The target was a RusA family crossover junction endodeoxyribonuclease from Streptococcus suis.

Target sequence: MGVSRQFVYDGPYFDGAIKVDMTFYIPAPKSMSEPPKPRSKAKKVQQYDDFINERIYVDKKPDLDNLEKAVYDSISKAEVVWTDDNIIVEHTTRKVYSPRPRIEIEVEEVK

Starting nanobody (VHH), numbered sequentially along the chain: QVQLQESGGGLVQPGGSLRLSCAASGTDDMGYLMGWYRQAPGKERELVASILLDGITFYAESVEGRFTISRDNVKNTLYLQMNSLKPEDTAMYYCRDYNSDSWGQGTQVTVSS

All structures and binding effects described here were computed, and none was measured.

Step 1 combined Y32K, T57M and Y59L. Binder Y32, in CDR1, had lain against target I26, P27, L67 and I103 and hydrogen-bonded to the backbone of Y25 and R102. In CDR2, T57 had paired with the backbone of target R5 and F7, and Y59 had touched Q6. With these mutations, the binder was predicted to grip the target far worse, and the start remained the running best. No reliable binding mode emerged. A lysine among nonpolar side chains may have been costly, though any of the three could have contributed.

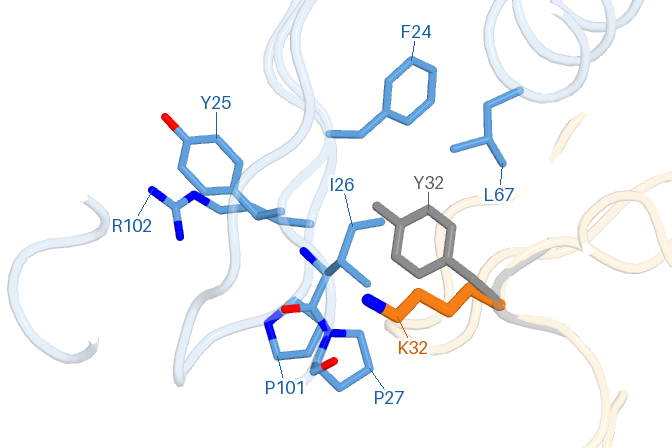
Y32K laid onto the earlier pose near target I26, P27 and L67, with the old side chain gray, the new one orange and target residues blue. Throughout, dashed lines are the polar contacts of just the one model drawn; some don't hold up in repeat predictions, and the text doesn't count them.

Step 2 made L52M and D101G. Binder L52 had rested on target I103, while D101, in CDR3, had only grazed N66. By the model's reckoning, the variant was about as good a binder as the running best, and it was not kept. M52 still met target I103, and G101 had no lasting contact, suggesting that a similar nonpolar side chain and a peripheral loss made little difference.

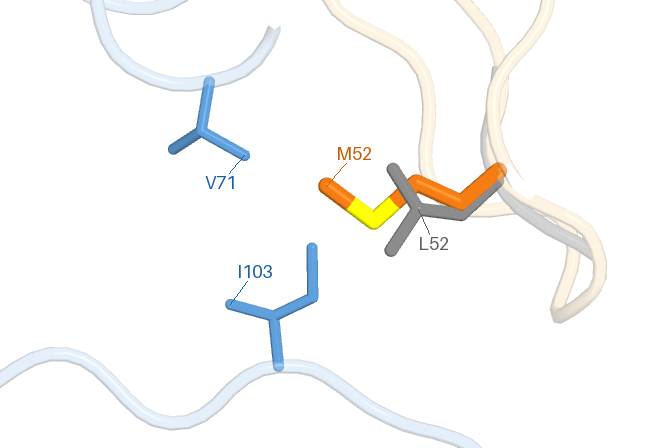
L52M beside target V71 and I103.

Step 3 brought in G55N, T57R and D101E. Binder G55 and T57 had made backbone hydrogen bonds with target R5, T57 also with F7, and D101 had brushed N66. Once these were introduced, the nanobody became a weaker binder in the prediction, and they were dropped. Its placement was uncertain, but an arginine so near target R5 may have been repelled.

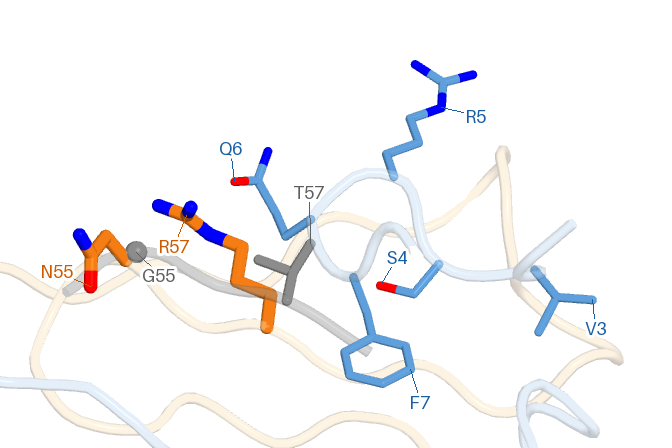
T57R and G55N along target residues V3 to F7.

Step 4 paired L52G with F58R. Binder L52 had touched target I103, and F58 had lain against F7 and S74. The modelled grip was greatly loosened, and the running best stood. The variant had no dependable pose. Both mutations removed nonpolar side chains from a largely nonpolar patch, a likely cause of the loss.

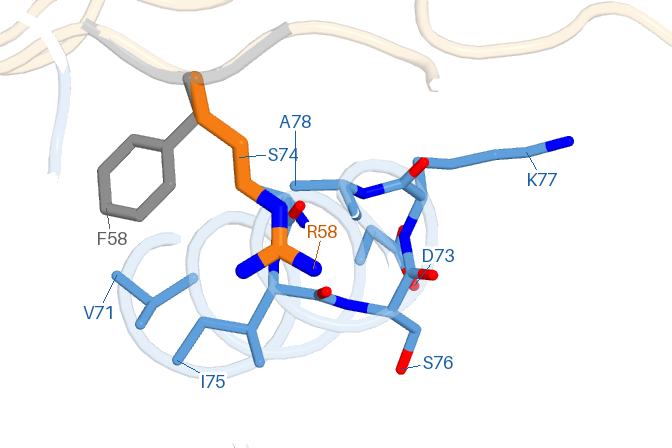
F58R laid onto the earlier pose, near target S74, I75 and A78.

Step 5 tried S50Y and S100Y. Binder S50 had hydrogen-bonded to target S74, and S100 had scarcely reached K61. With the two tyrosines, the binder was expected to grip far worse, and neither was kept. The model could not place it with confidence. A large ring at position 50 may have lacked room against the target helix.

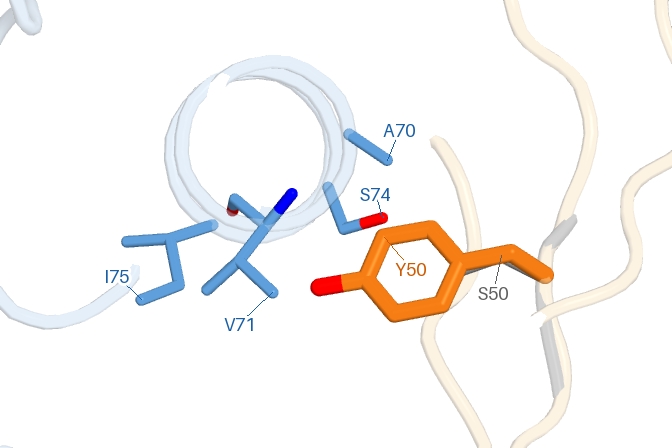
S50Y laid onto the earlier pose, by target A70, V71, S74 and I75.

Step 6 changed CDR2 with L52F, D54E and G55H. Binder L52 had touched target I103, D54 had formed a salt bridge and a hydrogen bond with R5, and G55 had paired with the R5 backbone. The model rated this variant a stronger binder than the running best, and all three mutations were carried forward. F52 reached target F24, I26, R102 and I103, E54 bonded to the backbone of G2 and S4, and H55 kept the R5 pairing while touching R102. Binder Y32 lost its hydrogen bonds but met target P62. The broader reach of the phenyl ring may have helped, although its effect was not isolated.

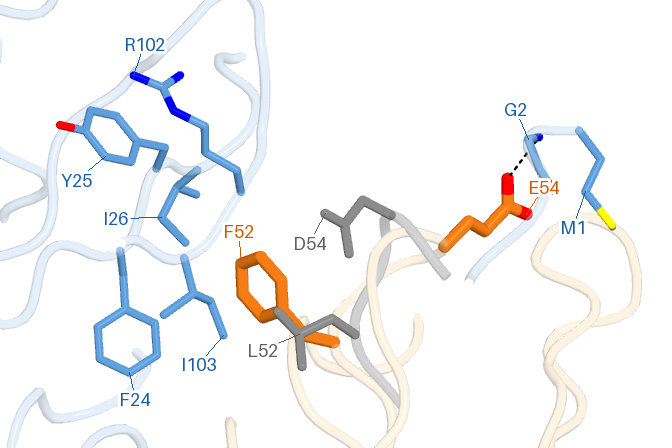
D54E and L52F with target G2, F24, I26, R102 and I103.

Step 7 made L33G and H55D. Binder L33 had sat against target L67 and A70, and H55 had contacted R102 and the R5 backbone. Once both were in, the design became a tighter binder by computation and took over as the running best. D55 kept the backbone bond, lay against target S4 and R5, and formed a salt bridge with R5. G33 had no steady contact, while binder F52 shifted from target I26 and R102 to A70 and V71. The gain could have come from the charge pair, from room opened for the ring, or from both.

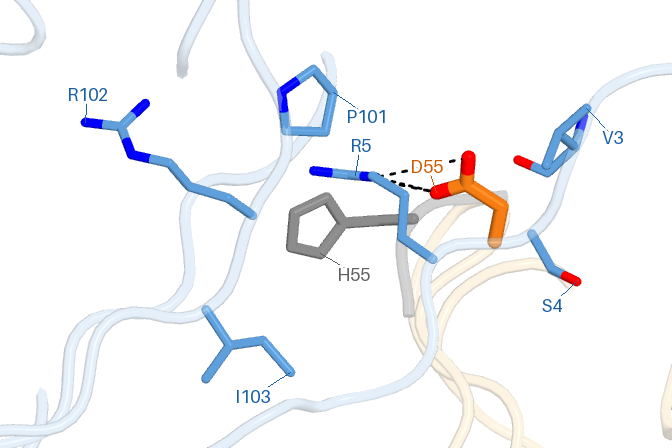
H55D near target S4, R5 and R102.

Step 8 introduced D55E and I56M. Binder D55 had engaged target S4 and R5, and I56 had leaned on R102 and I103. The predicted grip stayed about as it was, and the running best did not change. E55 kept the backbone bond to target R5 and touched G2 and S4, but lacked the salt bridge; M56 retained I103. That bridge was apparently dispensable, or was offset by new contacts such as binder E54 on target P101.

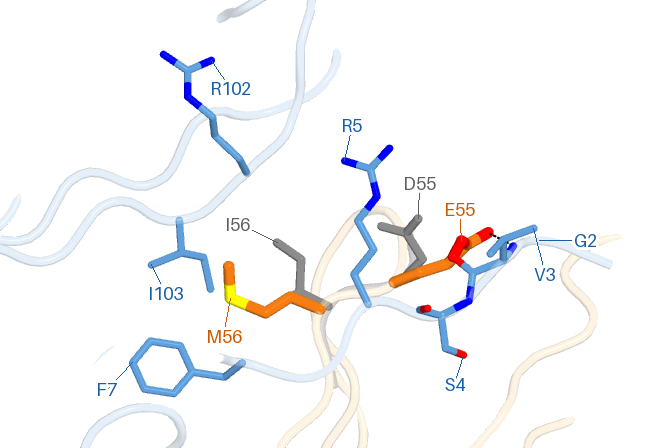
D55E and I56M with target G2, S4, R5 and I103.

Step 9 combined F52Y, T57Q and Y59S. Binder F52 had covered target A70, V71 and I103, T57 had paired with R5 and F7, and Y59 had rested on Q6. With these mutations, the binder gripped worse in the model and was set aside. Y52 and Q57 kept the earlier contacts and added hydrogen bonds, but S59 hardly reached the target, and binder E64 lost its bond to target Q6. Losses around Q6, or the cost of burying a hydroxyl at position 52, may have outweighed the new bonds.

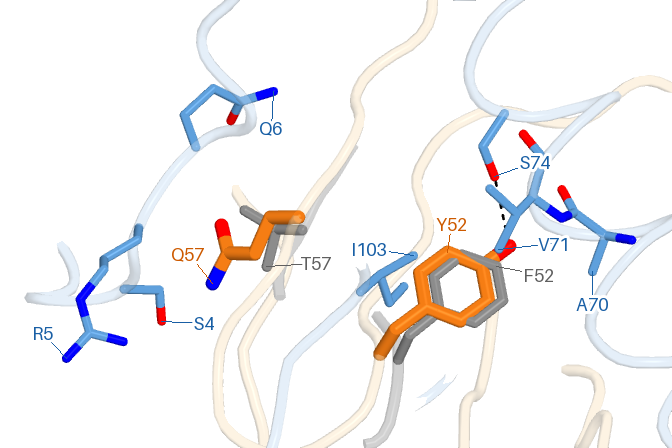
F52Y and T57Q among target S4, R5, A70, V71 and S74.

Step 10 made F52L and N99D. Binder F52 had lain on target A70, V71 and I103, while N99, in CDR3, had touched P62 and hydrogen-bonded with D63 and N66. By the model's reckoning, this was a far weaker binder than the running best, and it was discarded. L52 reached the same residues as the ring had, and D99 touched target K61 and P62 without the hydrogen bonds. Leucine may have filled the space less fully, and aspartate, whose side chain cannot donate a hydrogen bond, may have been ill suited beside target D63.

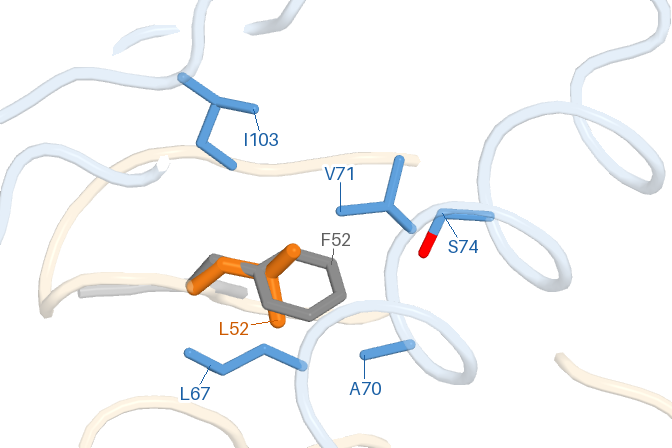
F52L facing target A70, V71 and I103.

Step 11 paired F58N with N99D. Binder F58 had nestled against target F7, S74 and I75, and N99 had contacted P62, D63 and N66. Once the pair was introduced, the design became a far weaker binder in the prediction and was not kept. It docked differently, with N58 on target P62 and D99 in a salt bridge with R5. The rearrangement suggested that the original binding mode had lost important support.

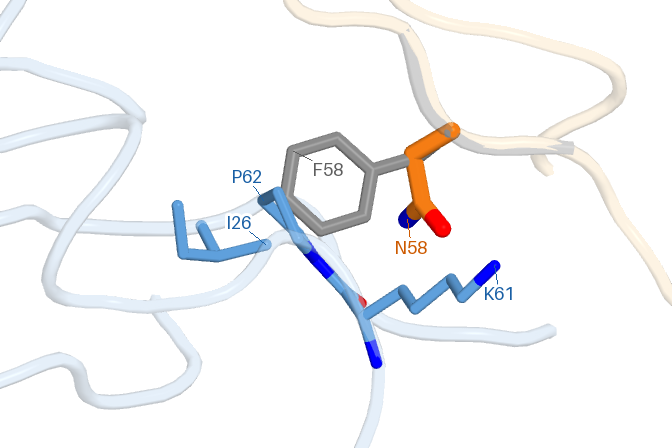
F58N with the old binder laid onto the new pose, near target I26, K61 and P62.

Step 12 tried F52L with T57I. Binder F52 had contacted target A70, V71 and I103, and T57 the backbone of R5 and F7. The computed grip was loosened greatly, so the running best stayed. Both new residues preserved those contacts, and binder Y37 and R96 even gained polar contacts with target D73, though D55 no longer lay against R5. The contacts did not readily explain so large a drop; poorer filling by leucine was again a possibility.

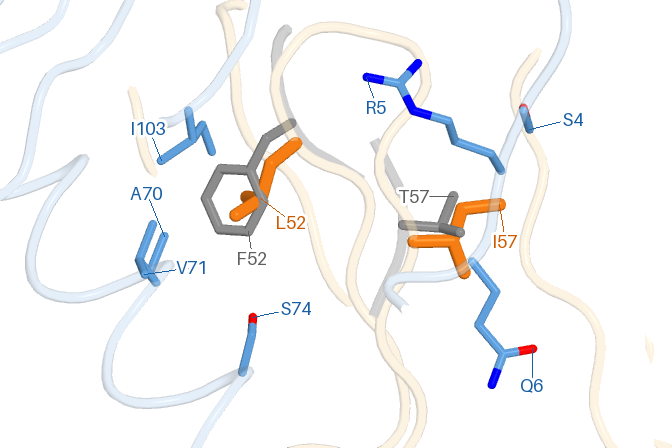
F52L and T57I with target S4, R5, A70, V71 and I103.

Step 13 brought together F52L, D55I and I56L. Binder F52 had covered target A70, V71 and I103, D55 had held S4 and R5, and I56 had touched R102 and I103. With all three, the binder was predicted to grip far worse, and none was carried forward. No trustworthy pose was found. Removing the acid beside target R5 may have hurt. Every variant carrying F52L had now fared badly, which pointed to the ring without proving its role.

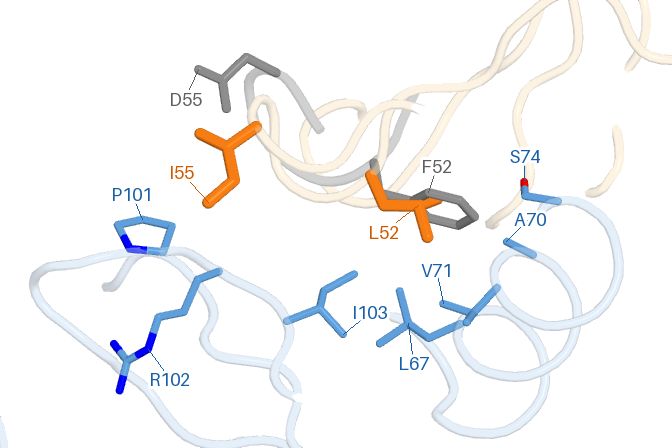
F52L and D55I near target A70, V71, R102 and I103.

Step 14 made I56L and Y98L. Binder I56 had leaned on target R102 and I103, while Y98 had touched A70 and bonded through its backbone to N66. The model judged the variant a stronger binder, and it became the running best. L56 spanned target F7 and I103, and L98 kept A70 without the N66 bond. Binder L53 moved from target R102 to P27, and E54 met P101. Leucine's branching may have fitted better between F7 and I103, but the two mutations could not be credited separately.

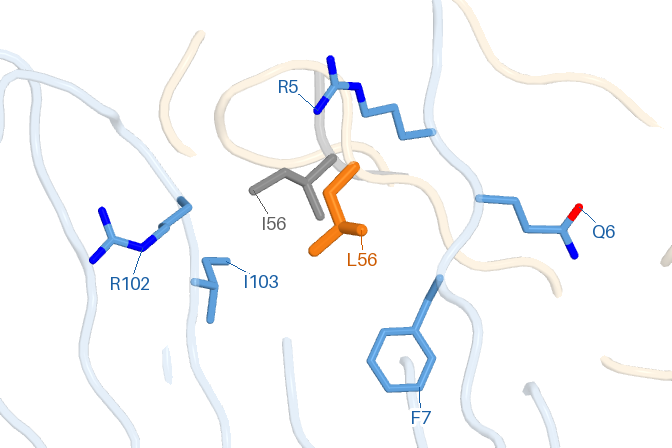
I56L beside target F7, R102 and I103.

Step 15 combined T57I and F58N. Binder T57 had hydrogen-bonded to the backbone of target R5, Q6 and F7, and F58 had sat against F7, S74 and I75. Once these were introduced, the nanobody became a much weaker binder by computation, and both were dropped. The model found no secure placement. As in step 11, a small polar residue at position 58 probably could not replace the ring, though T57I had also appeared in a large loss.

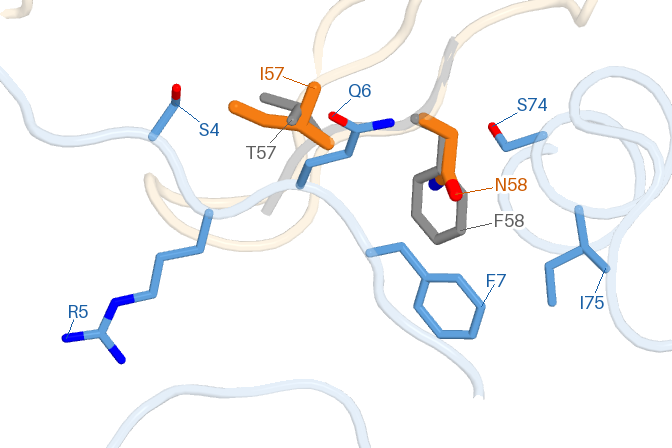
T57I and F58N laid onto the earlier pose, by target R5, Q6, F7, S74 and I75.

Step 16 altered the binder by Y59N and S100Y. Y59 had rested on target Q6, and S100 had just skimmed N66. The predicted grip was thereby loosened, and the running best was retained. N59 made only glancing contact, Y100 made none that lasted, and binder N99 lost its bond to target D63. As in step 9, a shorter residue at position 59 seemed to give up useful contact with Q6.

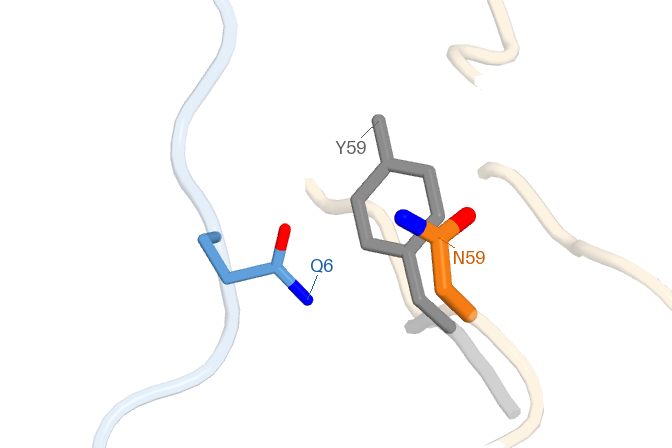
Y59N next to target Q6.

The best design overall came from step 14 and differed from the start by L33G, L52F, D54E, G55D, I56L and Y98L. It was predicted to bind far better than the start, with a confidently modelled interface.

Its sequence: QVQLQESGGGLVQPGGSLRLSCAASGTDDMGYGMGWYRQAPGKERELVASIFLEDLTFYAESVEGRFTISRDNVKNTLYLQMNSLKPEDTAMYYCRDLNSDSWGQGTQVTVSS

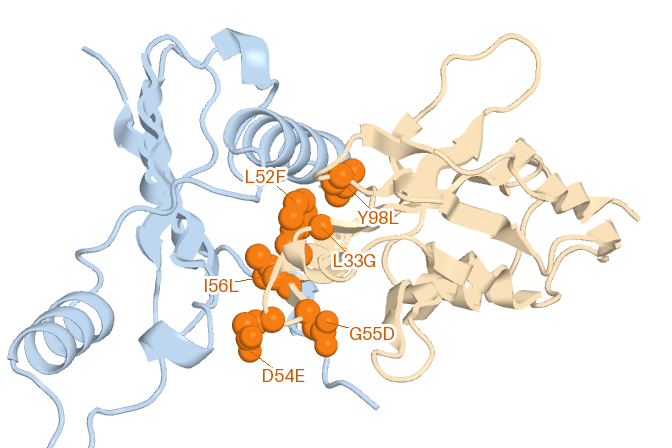
The whole final complex, with the target pale blue, the binder pale orange and side chains that differ from the start as orange spheres.

The predictions favored an interface carried mainly by CDR2. Binder positions 55 and 57 paired backbone to backbone with the target strand at R5 and F7. Either acid served at 55, and no variant replacing T57 improved. The preferred nonpolar side chains were F52 on target A70, V71 and I103, L56 on F7 and I103, and F58 on F7, S74 and I75, with glycine at 33 perhaps leaving room for F52. Around this core, the favored binder had a small hydrogen-bonding S50 at target S74, an aromatic Y59 on Q6, an acidic E46 at K77, a nonpolar L98 on A70 and a neutral N99 by D63 and N66.

The changes to avoid, all inferred from combined mutations, were shrinking the rings at binder positions 52, 58 or 59, adding bulk at 50, placing positive charge at 32, 57 or 58, and placing an acid at 99. Extra hydrogen bonds or salt bridges did not by themselves signal better predicted binding, and a close nonpolar fit appeared to matter more.